# What makes a better partner for translation initiation factor 1A?

The target is translation initiation factor 1A from the TACK group of archaea, a protein that helps ribosomes begin making proteins.

Target sequence: MSKNEEKSNKELVLPTEGQVVGIITQLLGFNRVKVKCADGKTRVCRIPGKMIKKVWLKEGDVVLVAPWEFQYDEKGDIIWRYEKNEIKELKERGLLGVLA

The partner is a minibinder of 86 residues, mostly three helices plus a few short strands.

Starting design: GEEEEEEAAYEEAEGGYVFDKQVGEYYPKEDIKRFFELRREENRLIKELYAMKGNVKSSPTFKRFLEVNSAIDQLIQEQLEARRQQ

Backbone model:
């Protein structure tokens, strides 16, 4: 199987525009989770309503965080949950930062 | 919309409680009601902040936004403490 032919179907969602990868360390209730992020910051992150029904987040999940503009260091939204193969690729690309 | 999807994470239970399906824990119904009141205010304030020109962080709107966020954080902390005492 050609690696080039599979690339588009297996493209990794990457951090853009101030986004950061993180690991969920605690479920907080009230649609919130605590996330230790690759930039060394711990954020309380909101789980968007569309995600709540489709994805059951748990401690240890690796996620993509979009920090809040007005509380960039402390707060964010969860925008993606990574699968095991994606986590391996994030690690190989050095995108886990302090989480590795 | 989004608020209805967020509310769907909670199921009514007996004795003035609701069940949080994401966490797997019971919360007082009044705390969930207060959370959604604060959440609606938070959404209104964030919309105002994005519409502002000039120095957003010096505005009364930003100050109130931080207060609402702090109130939500307080609800979280109180429920985490209650769970440790069970």
């Amino acid at each position: 199987m050609s690696k080039n032919e599979e690339k588009s179907n297996k493209e990794l969602v990457l951090p853009t525009e101030g986004q950061v990868v993180g690991i969920i360390t605690q479920l907080l209730g009230f649609n919130r989770v605590k996330v230790k992020c690759a930039d060394g910051k711990t954020r309380v992150c909101r789980i968007p309503g569309k995600m709540i029904k489709k994805v059951w987040l748990k401690e240890g999940d690796v996620v993509l965080v979009a920090p809040w503009e007005f509380q960039y260091d402390e707060k964010g939204d969860i925008i993606w949950r990574y699968e095991k193969n994606e986590i391996k690729e994030l690690k190989e690309r050095g995108l886990l930062g302090v989480l590795a | 919309g989004e608020e209805e999807e967020e509310e769907a994470a909670y199921e009514e239970a007996e004795g003035g409680y609701v069940f949080d399906k994401q966490v797997g824990e019971y919360y007082p119904k009044e705390d969930i009601k207060r959370f959604f009141e604060l959440r609606r205010e938070e959404n209104r304030l964030i919309k105002e902040l994005y519409a502002m020109k000039g120095n957003v962080k010096s505005s009364p709107t930003f100050k109130r936004f931080l207060e609402v966020n702090s109130a939500i954080d307080q609800l979280i902390q109180e429920q985490l403490e209650a769970r440790r005492q069970q």

Nothing here has been measured: the structures are computer models, and each outcome is a prediction judged from the modelled interface.

In the starting model, the binder's helix 1 lies along the target's G49 to K53 stretch. There, E2 and E5 hydrogen-bond to the target's backbone, and E6 packs against I52. The binder's helices 2 and 3 cover a greasier surface. I32, F35, L75 and I76 gather around the target's F30, while L49, Y50 and F62 meet its F70. Charge adds to the grip: binder E42 pairs with target R32, and binder D73 with target K75.

Each step makes two swaps at once and compares them with the reference, the best design so far. The first reference is the starting design. Try answering each question before reading on.

## E42F with L75W

Quick sanity check on E42F plus L75W: gain, loss, or wash?

Result: A predicted loss. The starting design remains the reference.

In helix 2, E42 forms a salt bridge with the target's R32 and packs on its W68. F42 keeps W68 and adds R46, but an uncharged ring cannot pair with R32. In helix 3, W75 still packs on F30, as L75 did. The lost charge pairing probably hurts, though the two swaps are not separated. Binder N69 also loses its hydrogen bond to target K75.

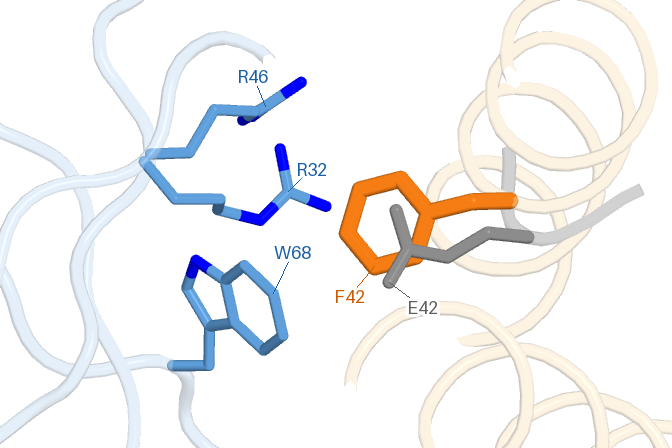
Close-up of E42F with target residues R32, R46 and W68; the old side chain is gray, the new one orange and the target blue. In every panel, a dashed line is a polar contact in that particular model; the discussion ignores those that don't recur across predictions.

## E2M with I76V

If you have time, could you check whether E2M plus I76V gives the target a stronger partner than the reference?

Result: No, a roughly equivalent one by prediction. The reference stays.

E2, near the start of helix 1, hydrogen-bonds to the backbone of target G49; M2 has no steady contact. In helix 3, I76 packs on target L28, F30 and R32, and the smaller V76 keeps only the first two. Elsewhere, binder E42 gains a salt bridge with target R46, which may offset some of what is lost.

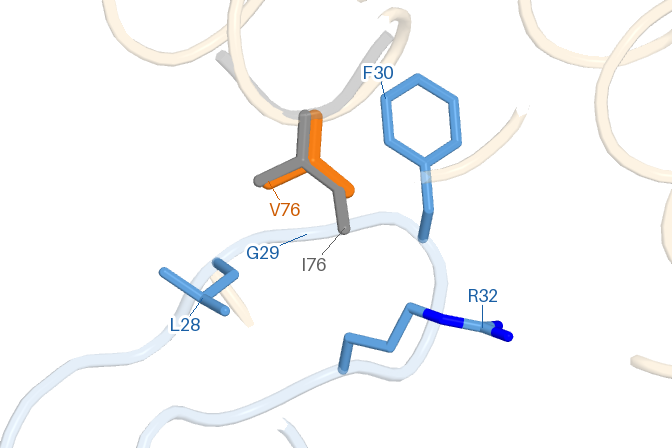
Close-up of I76V with target residues L28, G29, F30 and R32.

## F65M with I76L

If F65M and I76L were made, would you call the result a stronger or weaker binder?

Result: Weaker, and by a large predicted margin. The reference is unchanged.

Both positions are in helix 3. F65 packs on the target's W68 and Q71, while M65 keeps only Q71. L76 retains all three of I76's neighbors: L28, F30 and R32. The clearest visible loss is therefore an aromatic side chain leaving an aromatic neighbor, which may explain part of the drop. The contacts don't show whether I76L also contributes.

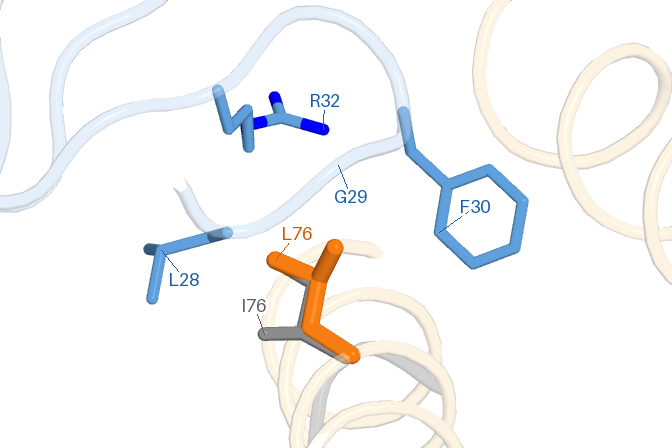
Close-up of I76L with target residues L28, G29, F30 and R32.

## E2S with Q22F

True or false: E2S plus Q22F strengthens binding to the target.

Result: False; predicted binding is essentially unchanged. The reference stays.

S2 keeps the hydrogen bond to the backbone of target G49 but loses E2's packing there. In a binder loop, Q22 packs on target I47 and W56 and hydrogen-bonds to the backbone of L57. F22 trades that bond for packing on L27, V33, I47 and L57. Perhaps the added greasy contact roughly pays for the lost polar one.

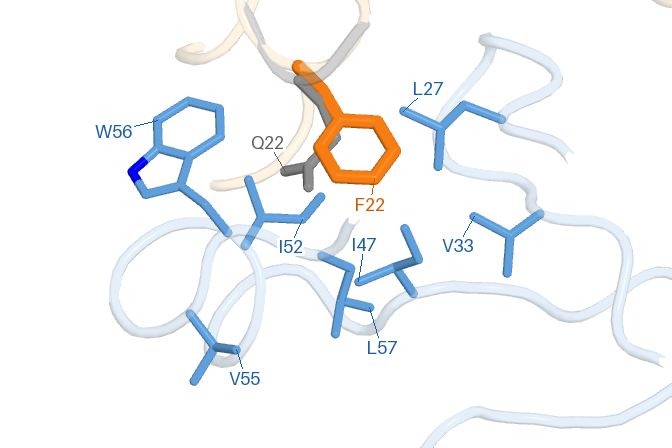
Close-up of Q22F with target residues L27, V33, I47, I52, V55, W56 and L57.

## D20V with I32F

Tell me whether D20V plus I32F affects how the binder binds the target.

Result: It seems to: binding is predicted to weaken. The reference holds.

D20, in strand 2, only grazes target G29 and F30, and V20 makes no steady contact. In helix 2, F32 still packs on F30, as I32 did. The change shows up in helix 1, where E5 gives up G49 and the K50 backbone while E6 takes over at G49. Why this costs binding is not clear from the contacts.

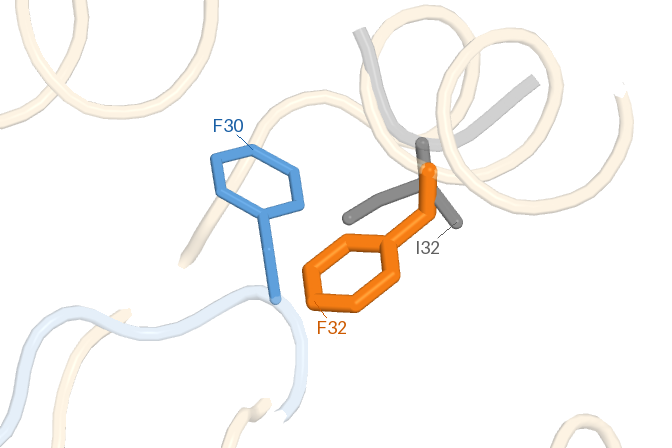
Close-up of I32F with target residue F30.

## L49V with L80M

Quick sanity check on L49V plus L80M: gain, loss, or wash?

Result: A loss, by prediction. The reference is kept.

In helix 2, V49 still packs on target F70, but it is smaller than L49 and may fill the space less well. In helix 3, M80 packs on target L28, where L80 made only glancing contact. Elsewhere, binder Y10 loses its hydrogen bond to the F30 backbone, and E42 exchanges its packing on W68 for a salt bridge with R46.

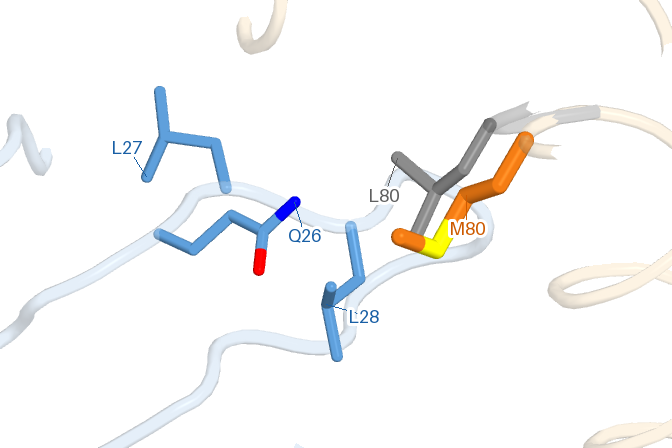
Close-up of L80M with target residues Q26, L27 and L28.

## E2L with L49F

Could you check whether E2L plus L49F makes a stronger partner than the reference?

Result: No, a much weaker one is predicted. The reference stands.

L2 only brushes target G49 and cannot replace E2's side-chain hydrogen bond. F49 still packs on target F70, but its neighbor Y50 loses both E69 and F70. The larger ring at 49 may be crowding that patch, although the paired swaps prevent a firm assignment.

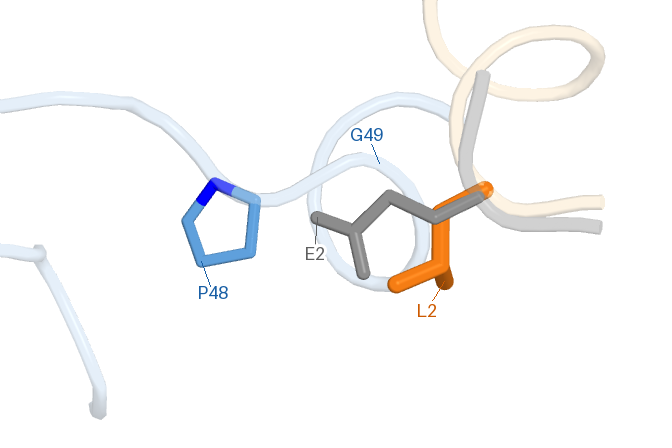
Close-up of E2L with target residues P48 and G49.

## E2S with E5K

If E2S and E5K were made, would the binder be stronger or weaker?

Result: Weaker, according to the prediction. The reference does not change.

Both swaps are in helix 1. S2 now merely touches target G49. E5 had packed on G49 and hydrogen-bonded to the K50 backbone, whereas K5 only skims G49 and I52. A positive side chain is probably a poor match for a stretch containing K50 and K53. E2S was also present in an earlier step that came out level, which casts some suspicion on E5K without proving it.

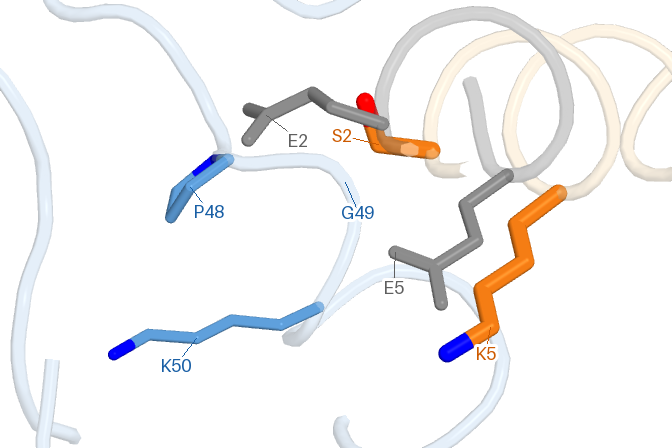
Close-up of E5K and E2S with target residues P48, G49 and K50.

## E5D with Y10R

True or false: E5D plus Y10R strengthens binding to the target.

Result: False; binding is predicted to get weaker. The reference remains.

D5 keeps the negative charge of E5 but is one carbon shorter, and it has no steady contact with the target. In strand 1, Y10 hydrogen-bonds to the F30 backbone; R10 holds nothing steadily. Shorter reach at position 5 may matter, but both swaps lose contacts, so the blame cannot be divided.

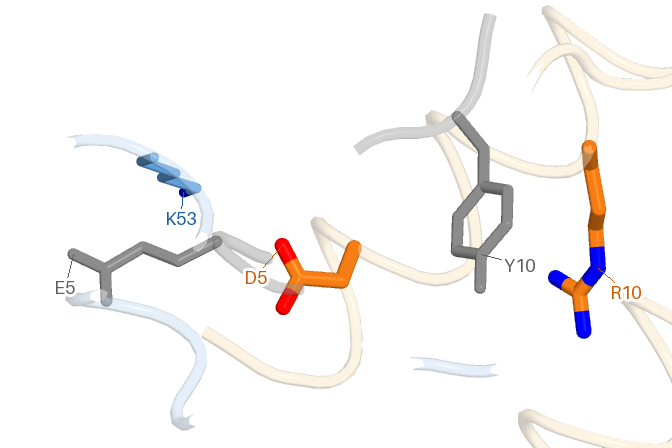
Close-up of E5D and Y10R with target residue K53, the old binder laid onto the new pose.

## E42K with L75V

Does E42K plus L75V affect how the binder binds the target?

Result: It appears to: predicted binding weakens. The reference is retained.

K42 still packs on target W68, but the salt bridge with R32 is gone. Like charges repel, so lysine is probably unwelcome near R32 and R46. V75 keeps L75's contact with F30. Binder E2 and E6 gain salt bridges with R46, yet the overall prediction still falls.

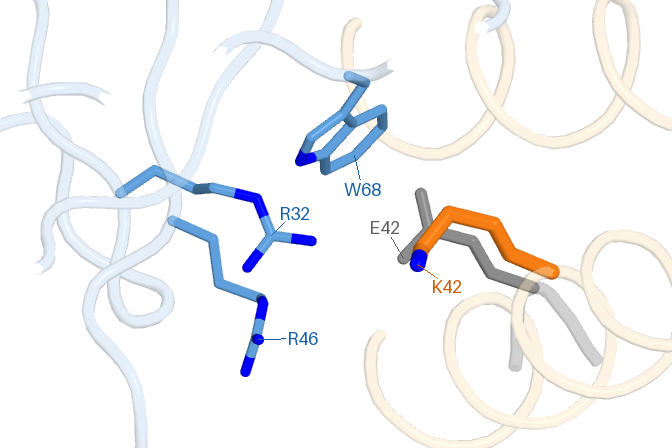
Close-up of E42K with target residues R32, R46 and W68.

## E42V with N69W

Quick sanity check on E42V plus N69W: gain, loss, or wash?

Result: Loss, the prediction says. The reference stays in place.

V42 has no steady contact, so both the R32 salt bridge and the W68 packing disappear from that position. In helix 3, N69 hydrogen-bonds to target K75; W69 instead packs on R32, W68 and K75. That broad new surface does not rescue the design, perhaps because valine cannot replace E42's charge.

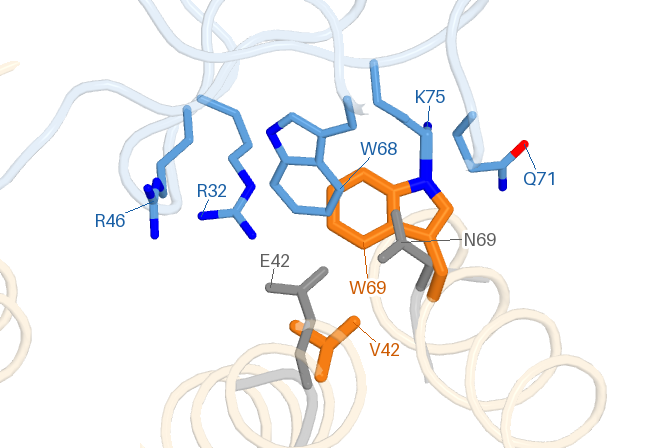
Close-up of N69W and E42V with target residues R32, R46, W68, Q71 and K75.

## E6N with N69Y

Would E6N plus N69Y give the target a stronger partner than the reference?

Result: No, the predicted partner is about equivalent. The reference is unchanged.

In helix 1, E6 packs on target I52, while N6 hydrogen-bonds to the G49 backbone. In helix 3, Y69 gives up N69's hydrogen bond to K75 and packs on W68 and K75. Each swap exchanges one kind of contact for another, which may be why the prediction barely moves.

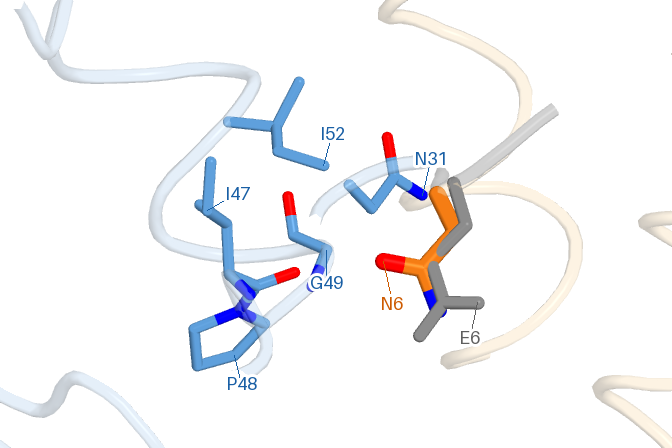
Close-up of E6N with target residues N31, I47, P48, G49 and I52.

## E2D with D20P

If E2D and D20P were made, would you expect a stronger or weaker binder?

Result: Weaker, as predicted. The reference holds.

D2 looks well placed: it packs on target P48 and hydrogen-bonds to the backbones of G49 and K50. P20 only grazes W56. Binder Y10 and R83 lose their hydrogen bonds to the backbones of F30 and L27, so the damage may lie away from position 2. The contacts do not settle which swap is responsible.

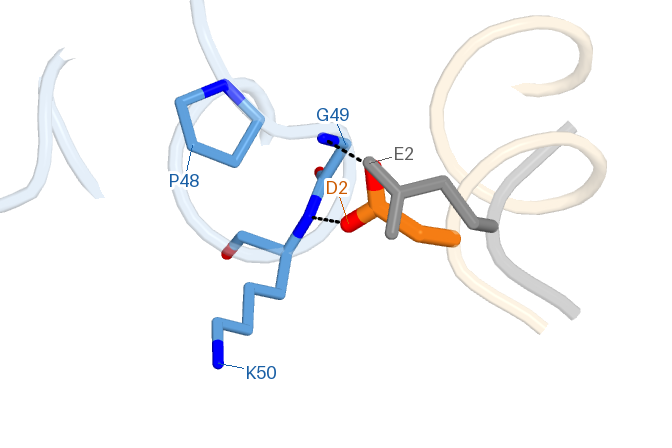
Close-up of E2D with target residues P48, G49 and K50.

## R39N with E42T

True or false: R39N plus E42T strengthens binding to the target.

Result: True, binding is predicted to improve. This design becomes the reference, carrying N39 and T42 forward.

Both positions are in helix 2. R39 makes no steady contact, but N39 hydrogen-bonds to target R32. T42 loses E42's salt bridge with that same arginine and keeps its packing on W68. A neutral, polar asparagine probably suits R32 better than another arginine. Binder F65 also gains packing on F70. The two swaps were not tested apart.

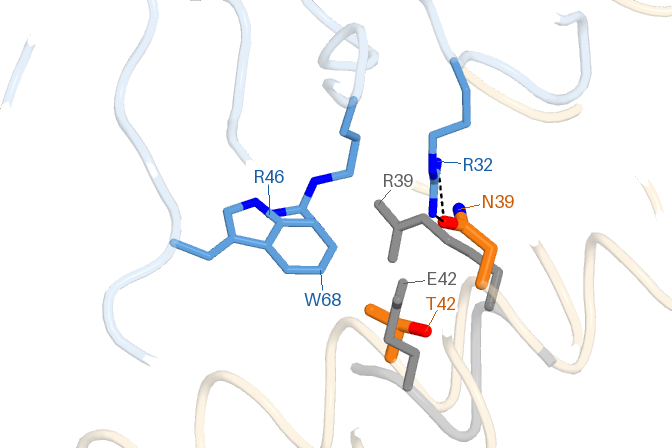
Close-up of E42T and R39N with target residues R32, R46 and W68.

## E6V with Q79N

Tell me whether E6V plus Q79N affects how the binder binds the target.

Result: It seems to: predicted binding improves. Both swaps join N39 and T42 in the new reference.

In the previous reference, E6 packs on target G49 and I52 and hydrogen-bonds to the G49 backbone. V6 packs on N31 and I52 instead, a plausible greasy match for I52. Binder E5 now hydrogen-bonds to the K50 backbone and packs on K53. In helix 3, N79 keeps Q79's contact with F30, so its share of the gain is unclear.

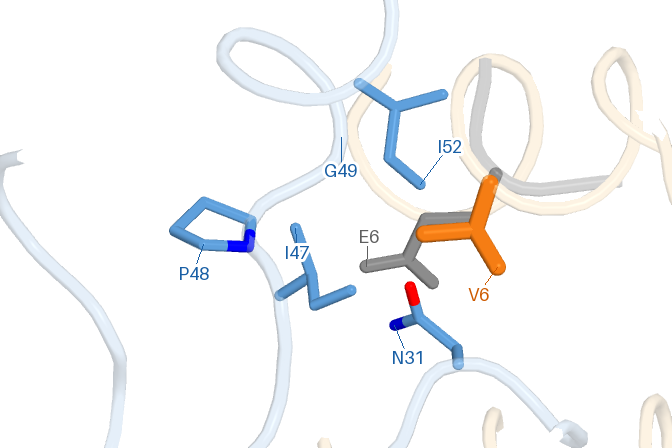
Close-up of E6V with target residues N31, I47, P48, G49 and I52.

## Y27D with I32V

Quick sanity check on Y27D plus I32V: gain, loss, or wash?

Result: A large predicted loss. The reference keeps Y27 and I32.

Y27, in strand 3, and I32, in helix 2, both pack on target F30; neither D27 nor V32 holds it steadily. The binder also shifts in the model, and E2 and E5 lose contacts around P48 and G49. Replacing an aromatic ring with a charged side chain beside F30 is a likely contributor, but the smaller V32 may share the blame.

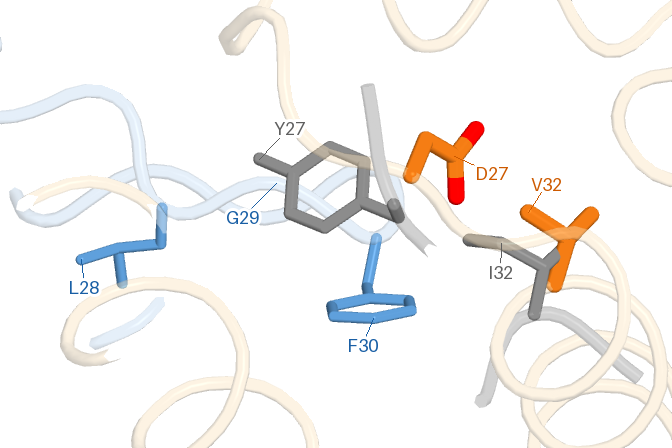
Close-up of Y27D and I32V with target residues L28, G29 and F30.

## The final design

The best design is the last reference, which differs from the start by E6V, R39N, E42T and Q79N. It is predicted to bind far better than the starting design, and its modelled interface is confident.

Final design: GEEEEVEAAYEEAEGGYVFDKQVGEYYPKEDIKRFFELNRETNRLIKELYAMKGNVKSSPTFKRFLEVNSAIDQLIQENLEARRQQ

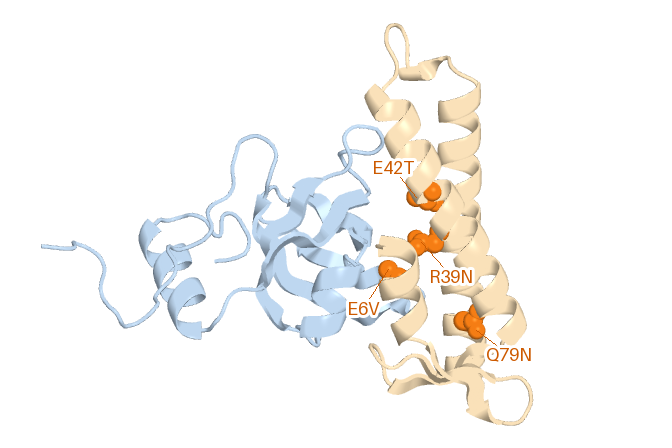
The whole final complex, with the target pale blue, the binder pale orange and the side chains that differ from the start shown as orange spheres.

## What this target wants from a binder

The predictions favor a greasy, partly aromatic core. Around target F30, the final binder places Y27, I32, F35, L75 and I76; around W68 and F70, it places L49, Y50, F62 and F65. Keep these side chains large and nonpolar, but don't assume that bigger is better: both L49V and L49F appear in weaker designs, as do I32F and I32V. I76V appears in a design that comes out level.

Along target G49 to K53, the predictions favor glutamate at position 5, where both lysine and the shorter aspartate accompany losses. Position 2 is less clear, because its swaps range from level to much weaker depending on their partners. Position 6 tolerates asparagine and does well with valine facing I52.

Near target R32, a polar contact seems useful, but it need not come from position 42. Phenylalanine, lysine and valine there all accompany losses, while threonine succeeds alongside N39. Avoid adding positive charge near R32, R46, K50 or K53, and avoid placing a charged side chain against F30.

Since every step paired two swaps, these are leanings rather than rules. Testing the swaps singly would show which ones matter.